# Designing a minibinder against a DinB-like protein

The target is a DinB-like domain-containing protein from Rhodonellum.

Target sequence: MSSNQPESFSPLLIQHILGGNAFVKIEEILSKIKFKELGLKFSGLPYSFWQVFEHMRIAQKDILEFSTSSNYKELSWPEEYWPTNDLPDSPEHWINTQKDFFDDREKFNAFLLNNTKSLLHPFPYGTGQTLFREALLILEHNAYHTGQLMIILRMLEAES

Starting design: MKKLKKEWVEETIEMFRKKLDNIKEELREEFGEEDEEVKEIIKAIERDEKEIVEEFKKFLENQ

Structure prediction before any mutation:
Amino acid sequence: MSSNQPESFSPLLIQHILGGNAFVKIEEILSKIKFKELGLKFSGLPYSFWQVFEHMRIAQKDILEFSTSSNYKELSWPEEYWPTNDLPDSPEHWINTQKDFFDDREKFNAFLLNNTKSLLHPFPYGTGQTLFREALLILEHNAYHTGQLMIILRMLEAES
Amino acid sequence: MKKLKKEWVEETIEMFRKKLDNIKEELREEFGEEDEEVKEIIKAIERDEKEIVEEFKKFLENQ
């Protein structure tokens, strides 16, 4: 190993999970969307803002649960990875969805910091998955869907 | 008023690629480009990049 190598990949992974390096932060997107716009669908785009964001939350939580528990219960694809409605049930549901997303992101990042020496070791209860690979999945999947949300937001702003 | 533009698609793809390029560059700089683990990680990122760019295109091609 190089003598100049940092002790762990975790800080790098965390920075990219938090975002902001050449890619928009999800917090910026969320600061611009209005509650009444959450359920709007545009011709040719298959999902509302709410549906995409809630999918992000569900997928991130699923990765967190797998990474942190040997008793992980697999969700049914695609039904349990997507909401059934175009909108949250209430403004409070929307607030809680956002809180849950960020709380889970914080939990995952804390887990990365607490498991720096085992990032590349397969989980004993997995089929070859590593914490490093799960972190990479979060950062890539969140960036992908943040990109979709950015496009939806641009469509909404073009309407105004 | 505005329809989905090809330039929005291309901008989003380019931003995503740049994010992944930054990760790869940081891995090389901080952990050494000759390190075998770094090489394998970069290969995995490149495979993911190809798949995700295709998903962006599919999301938007139904206009």

The 63-residue binder lays two helices across a largely helical target surface. The first runs from the target's Arg154 and Met155, past Phe23 and His16, to Phe9. The second returns along the target's Phe132, Leu136 and Tyr144. All structures and binding effects here are computed, not measured.

Each trial modifies the running best, initially the starting design, and is compared with it. Substituted residues always belong to the binder.

## Trial 1: Glu11 to Arg, Phe31 to Tyr, Phe59 to Tyr

Problem: What follows when Glu11 becomes Arg while Phe31 and Phe59 both become Tyr?

Solution: The variant is a far poorer predicted binder, with no reliable placement on the target. Glu11 originally forms a salt bridge with the target's Arg154, which arginine might repel. The tyrosines add hydroxyls where Phe31 meets target Ser8 and Phe9, and Phe59 meets target Leu45, Pro46 and Gln148. No single substitution can be blamed.

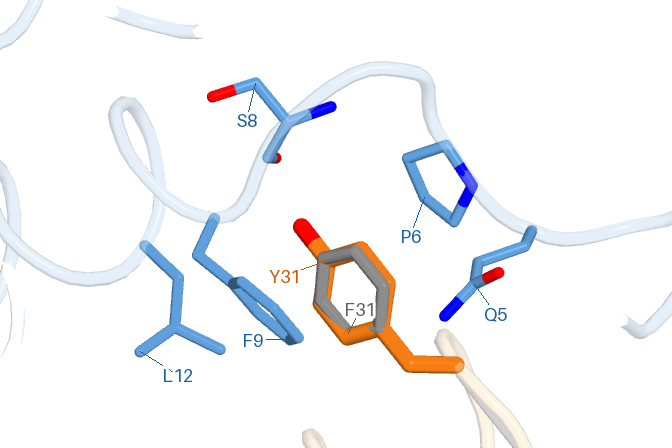
Phe31 to Tyr, overlaid on the earlier pose near target Ser8, Phe9 and Leu12, with the old side chain gray, the new one orange and target residues blue. Dashes in these pictures mark polar contacts in a single prediction; the text follows the consensus of the predictions, so the two can differ.

## Trial 2: Glu26 to Asn

Problem: How does the shorter, uncharged Asn fare in place of Glu26 in the first helix?

Solution: The modelled interaction gets much weaker. Glu26 hydrogen bonds to the target's His16, whereas Asn26 rests against target Leu12. The binder's Asn22 picks up a hydrogen bond to His16, but this apparently cannot replace the glutamate's.

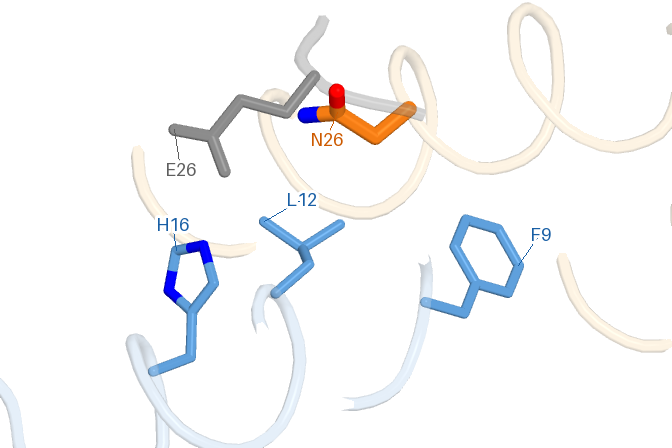
Glu26 to Asn, with target Phe9, Leu12 and His16.

## Trial 3: Lys18 to Arg, Phe31 to Val, Phe56 to Leu

Problem: Lys18 becomes Arg, Phe31 becomes Val and Phe56 becomes Leu. What is the effect?

Solution: Together they are predicted to be strongly deleterious. Arg18 keeps the contact with target Ala22. Val31 retains target Phe9 but loses Ser8, and Leu56 retains target Tyr144 but loses Gly147. Smaller side chains may cover these surfaces less well than rings, though neither substitution is isolated.

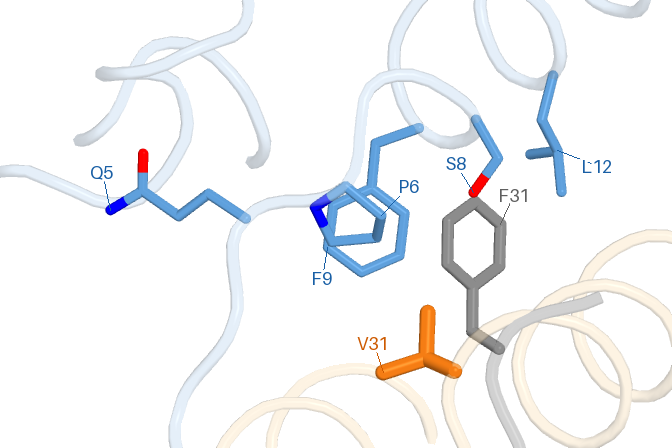
Phe31 to Val, with target Ser8, Phe9 and Leu12.

## Trial 4: Leu27 to Phe

Problem: What does an aromatic ring do in place of Leu27, late in the first helix?

Solution: It yields a much poorer predicted binder. Leu27 nestles against the target's Phe9 and Leu12, but with Phe the complex cannot be modelled with confidence. Both side chains are hydrophobic, so the ring's bulk or shape is the likely difficulty.

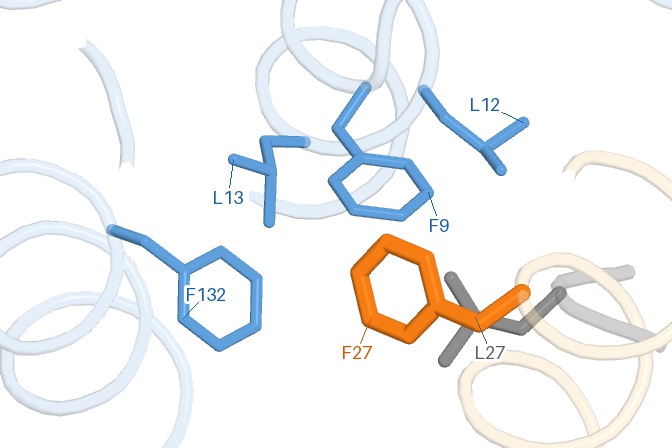
Leu27 to Phe, with target Phe9, Leu12, Leu13 and Phe132.

## Trial 5: Asp48 to Glu

Problem: In the second helix, Asp48 becomes Glu, keeping its charge. Does the extra length matter?

Solution: Yes, the modelled interaction becomes far weaker, and no dependable pose emerges. Asp48 forms a salt bridge with the target's Arg133 while lying close to the like-charged Glu140. A longer side chain may upset that balance of attraction and repulsion.

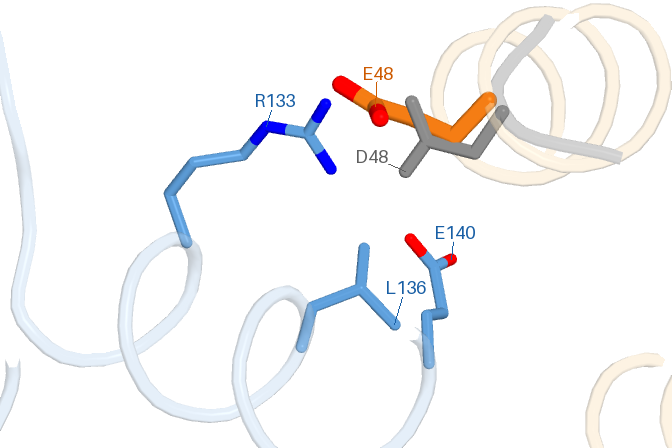
Asp48 to Glu, overlaid on the earlier pose, with target Arg133, Leu136 and Glu140.

## Trial 6: Lys2 to Val

Problem: What happens when Lys2, in the N-terminal loop, becomes Val?

Solution: The substitution is predicted to be beneficial. Lys2 contacts the target's Ala158, and Val2 extends that contact to Met155 and Glu159. A compact nonpolar side chain seems to suit this helix end better than a flexible, charged one. This variant becomes the running best.

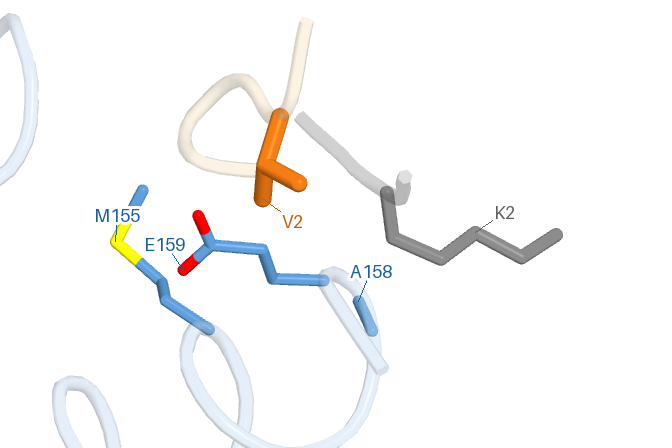
Lys2 to Val, with the old binder overlaid on the new pose beside target Met155, Ala158 and Glu159.

## Trial 7: Glu11 to Leu, Met15 to Leu, Ile52 to Phe

Problem: How does the design respond to Leu at both Glu11 and Met15, with Phe replacing Ile52?

Solution: Predicted binding is much weaker, and the binder's position becomes uncertain. Leu11 cannot form the salt bridge to target Arg154. Met15 previously lies against target Phe23 and Met150, and Ile52 against target Glu140 and Tyr144, where new shapes might fit poorly. As in trial 1, losing Glu11 is a plausible but unproven cause.

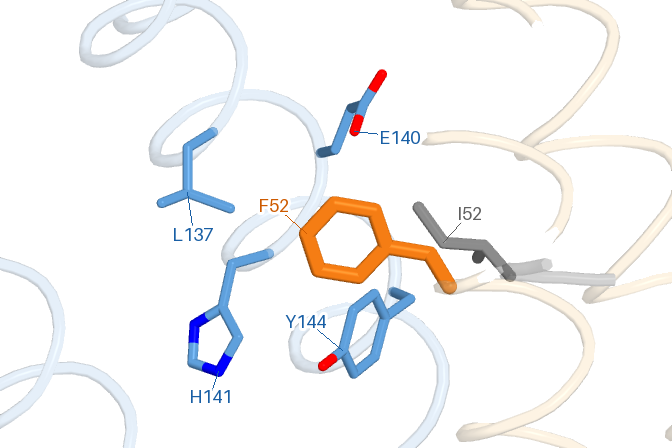
Ile52 to Phe, with target Leu137, Glu140, His141 and Tyr144.

## Trial 8: Val2 to Asp, Glu30 to Ile, Asp48 to Met

Problem: What results from changing Val2 to Asp, Glu30 to Ile and Asp48 to Met?

Solution: The combination is predicted to be highly deleterious and gives no trustworthy pose. Asp2 puts negative charge where valine meets target Glu159, and Met48 cannot pair with target Arg133. Glu30 only grazes target Pro6 beforehand. The effects are inseparable, though trial 5 also points to position 48 as sensitive.

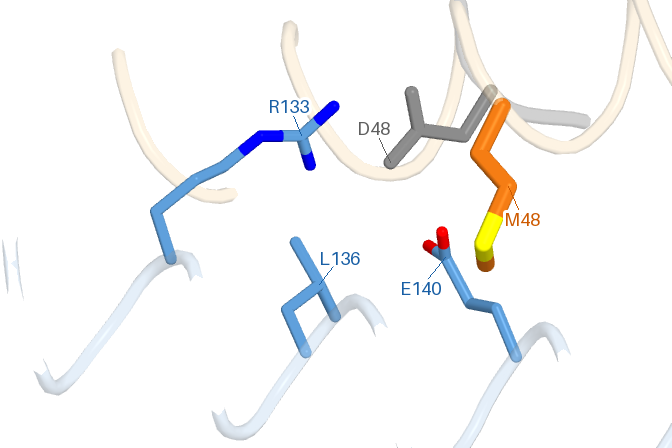
Asp48 to Met, overlaid on the earlier pose, with target Arg133, Leu136 and Glu140.

## Trial 9: Glu26 to Leu

Problem: How does hydrophobic Leu perform in place of Glu26?

Solution: This is a far poorer predicted binder. Like Asn26, Leu26 touches target Leu12 and lacks the hydrogen bond to His16. Nearby, the binder's Leu27, Phe31 and Ile41 lose contact with target Leu12, Ser8 and Phe9, respectively. Both replacements suggest that the glutamate's bond to His16 helps seat this region.

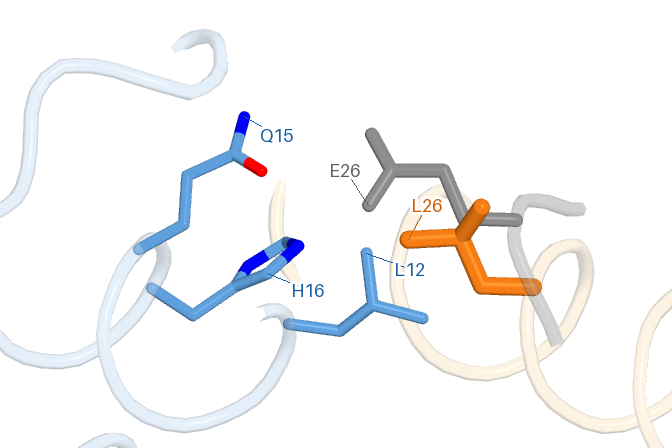
Glu26 to Leu, with target Leu12, Gln15 and His16.

## Trial 10: Ile45 to Thr

Problem: Midway along the second helix, Ile45 becomes the smaller, more polar Thr. What follows?

Solution: The modelled interaction weakens sharply. Ile45 sits against the target's Leu136, while Thr45 only brushes Leu136 and Glu140. The lost hydrophobic contact probably outweighs a new hydrogen bond between the binder's Lys19 and target His16.

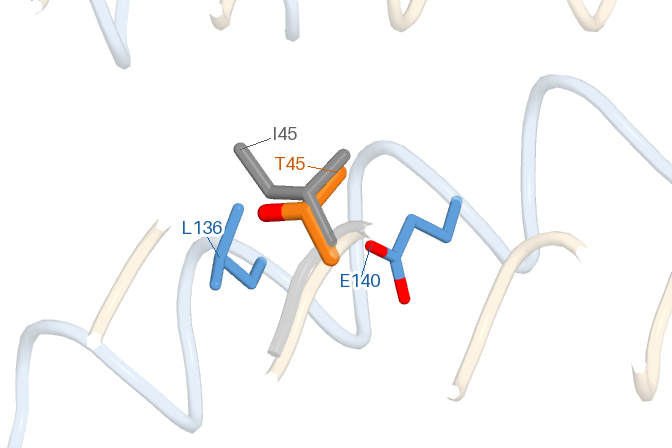
Ile45 to Thr, with target Leu136 and Glu140.

## Trial 11: Ile23 to Leu

Problem: Does swapping Ile23, in the first helix, for its isomer Leu make a difference?

Solution: Yes, the variant is a better predicted binder. Leu23 keeps the contacts with target His16 and Leu139 and also reaches Leu12, which the binder's Glu26 now touches too. Branching farther from the backbone probably fills this space better. Leu23 joins Val2 in the running best.

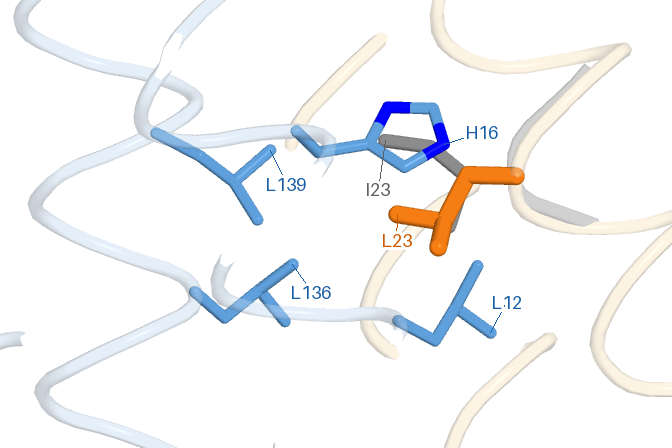
Ile23 to Leu, with target Leu12, His16, Leu136 and Leu139.

## Trial 12: Lys19 to Arg

Problem: What is the effect of replacing Lys19, in the first helix, with another positive residue, Arg?

Solution: The substitution is predicted to be deleterious. Both residues hydrogen bond to the backbone of target His16 and touch Phe23. Arg19 leans more on His16 but gives up target Ala143, suggesting that the slimmer lysine fits better.

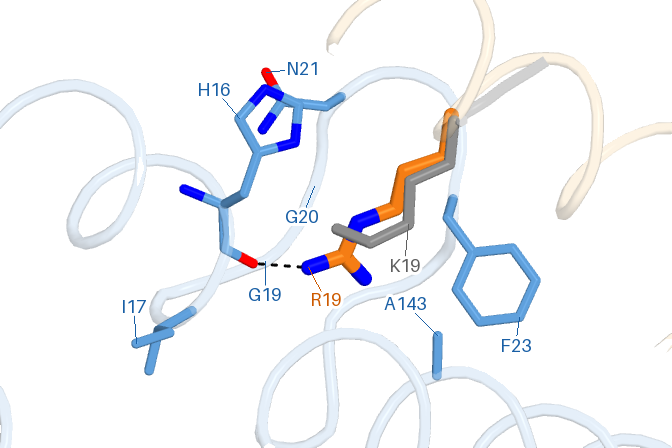
Lys19 to Arg, with target His16, Phe23 and Ala143.

## Trial 13: Leu20 to Glu, Leu23 to Tyr, Phe56 to Ala

Problem: Leu20 becomes Glu, Leu23 becomes Tyr and Phe56 becomes Ala. How does the design fare?

Solution: It is a much poorer predicted binder, without a credible docked arrangement. Glu20 brings negative charge where leucine skims target Leu139 and Glu140. Tyr23 may crowd target Leu12, His16 and Leu139, while Ala56 removes the ring covering target Tyr144 and Gly147. Any of these could contribute.

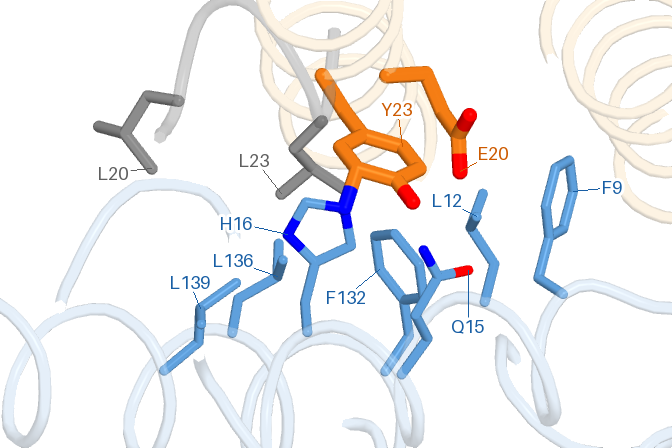
Leu23 to Tyr and Leu20 to Glu, with target Leu12, His16, Leu136 and Leu139.

## Trial 14: Asn22 to Ser

Problem: What happens when Asn22, in the first helix, shrinks to Ser?

Solution: The substitution is predicted to be roughly neutral. Asn22 lies only lightly against target His16, Asn21 and Ala22, and Ser22 just brushes His16, so little seems to be at stake. The running best keeps Asn22.

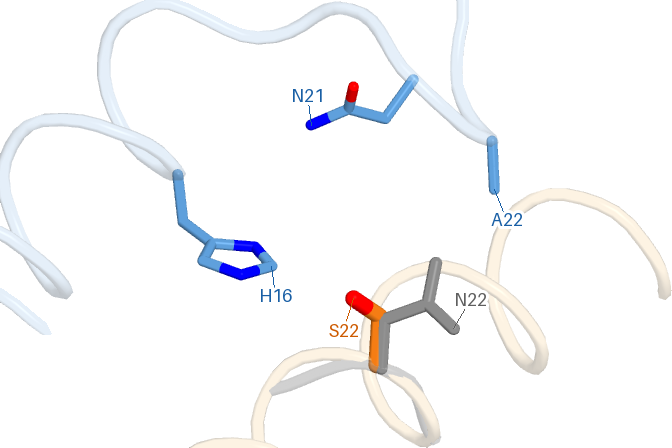
Asn22 to Ser, with target His16, Asn21 and Ala22.

## Trial 15: Glu55 to Lys

Problem: How does reversing the charge of Glu55 with Lys, late in the second helix, affect the design?

Solution: The modelled interaction is essentially unchanged. Either side chain lies against the target's Tyr144, suggesting that this contact depends little on charge. Glu55 stays.

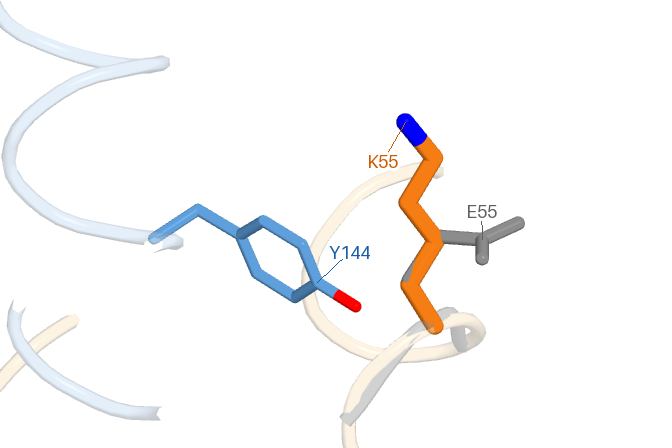
Glu55 to Lys, with target Tyr144.

## Trial 16: Leu4 to Ile, Asn22 to Ser, Glu37 to Asp

Problem: What comes of combining Leu4 to Ile, Asn22 to Ser and Glu37 to Asp?

Solution: The modelled interaction gets stronger. In the N-terminal loop, Leu4 touches target Met155, while Ile4 also reaches Gly44, Leu45 and Ile151. Ser22 remains peripheral, and Asp37 keeps the contact with target Leu120. Elsewhere, the binder's Val38 gains target Phe9 and its Phe59 gains Tyr144, while Ile52 loses Glu140. Since Ser22 alone is neutral, Ile4's wider reach is an appealing explanation, but its effect cannot be separated from Asp37's. All three enter the running best.

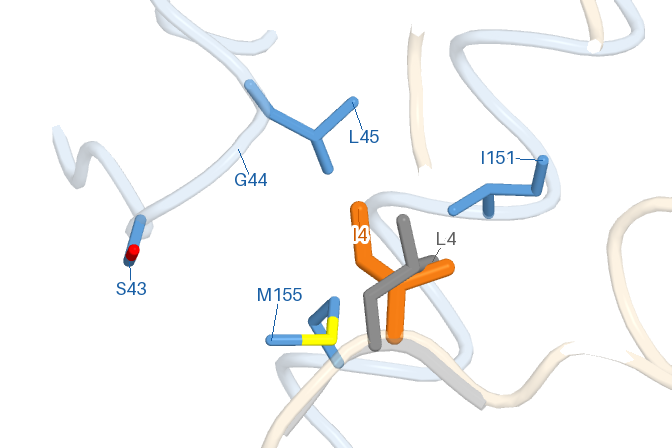
Leu4 to Ile, with target Gly44, Leu45, Ile151 and Met155.

## Trial 17: Phe16 to Glu, Leu27 to Arg, Phe56 to Met

Problem: What happens when Phe16 becomes Glu, Leu27 becomes Arg and Phe56 becomes Met?

Solution: The set is predicted to be severely deleterious, leaving the pose unresolved. Charges replace hydrophobic side chains where Phe16 meets target Phe23 and Ala143, and where Leu27 meets target Phe9 and Leu12. Met56 removes the ring beside target Tyr144 and Gly147. Burying charge is probably costly, although no substitution is isolated.

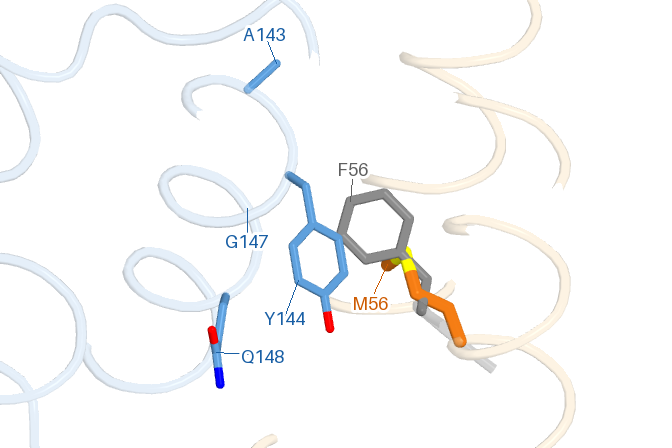
Phe56 to Met, overlaid on the earlier pose, with target Ala143, Tyr144, Gly147 and Gln148.

## The overall best design

The design from trial 16 is the best overall, carrying Val2, Ile4, Ser22, Leu23 and Asp37. It is a far better predicted binder than the starting design, with a confidently modelled interface.

Final sequence: MVKIKKEWVEETIEMFRKKLDSLKEELREEFGEEDEDVKEIIKAIERDEKEIVEEFKKFLENQ

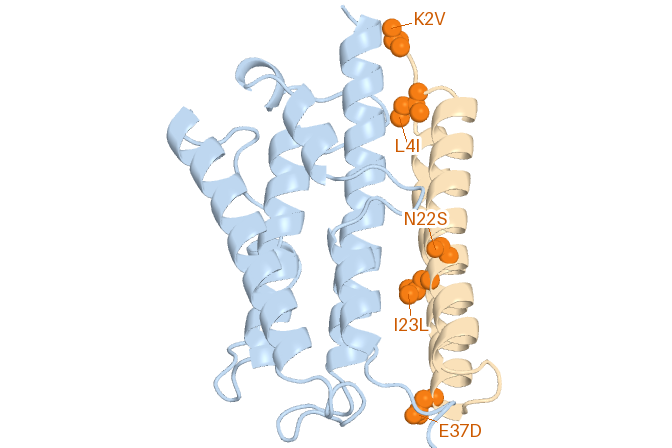
The final complex, with the target pale blue, the binder pale orange and side chains that differ from the start as orange spheres.

## What this target wants from a binder

The predictions favor closely fitted hydrophobic side chains: Leu23 and Leu27 around the target's Leu12, Ile45 against its Leu136, and Val2, probably with Ile4, near its Met155. The binder's Trp8, Phe16, Phe31, Phe56 and Phe59 supply aromatic contacts, though none is tested alone.

Among polar residues, the predictions favor Glu26 and Lys19 at the target's His16, and the short Asp48 at its Arg133. Glu11, paired with target Arg154, also looks worth keeping, on less direct evidence. Positions 22 and 55 tolerate the substitutions tried.

The predictions argue against a ring at position 27, a small polar residue at 45, losing the hydrogen bond at 26 and, more tentatively, putting charge into hydrophobic contacts. Even charge-preserving swaps at 19 and 48 weaken modelled binding, so shape appears to matter alongside chemistry.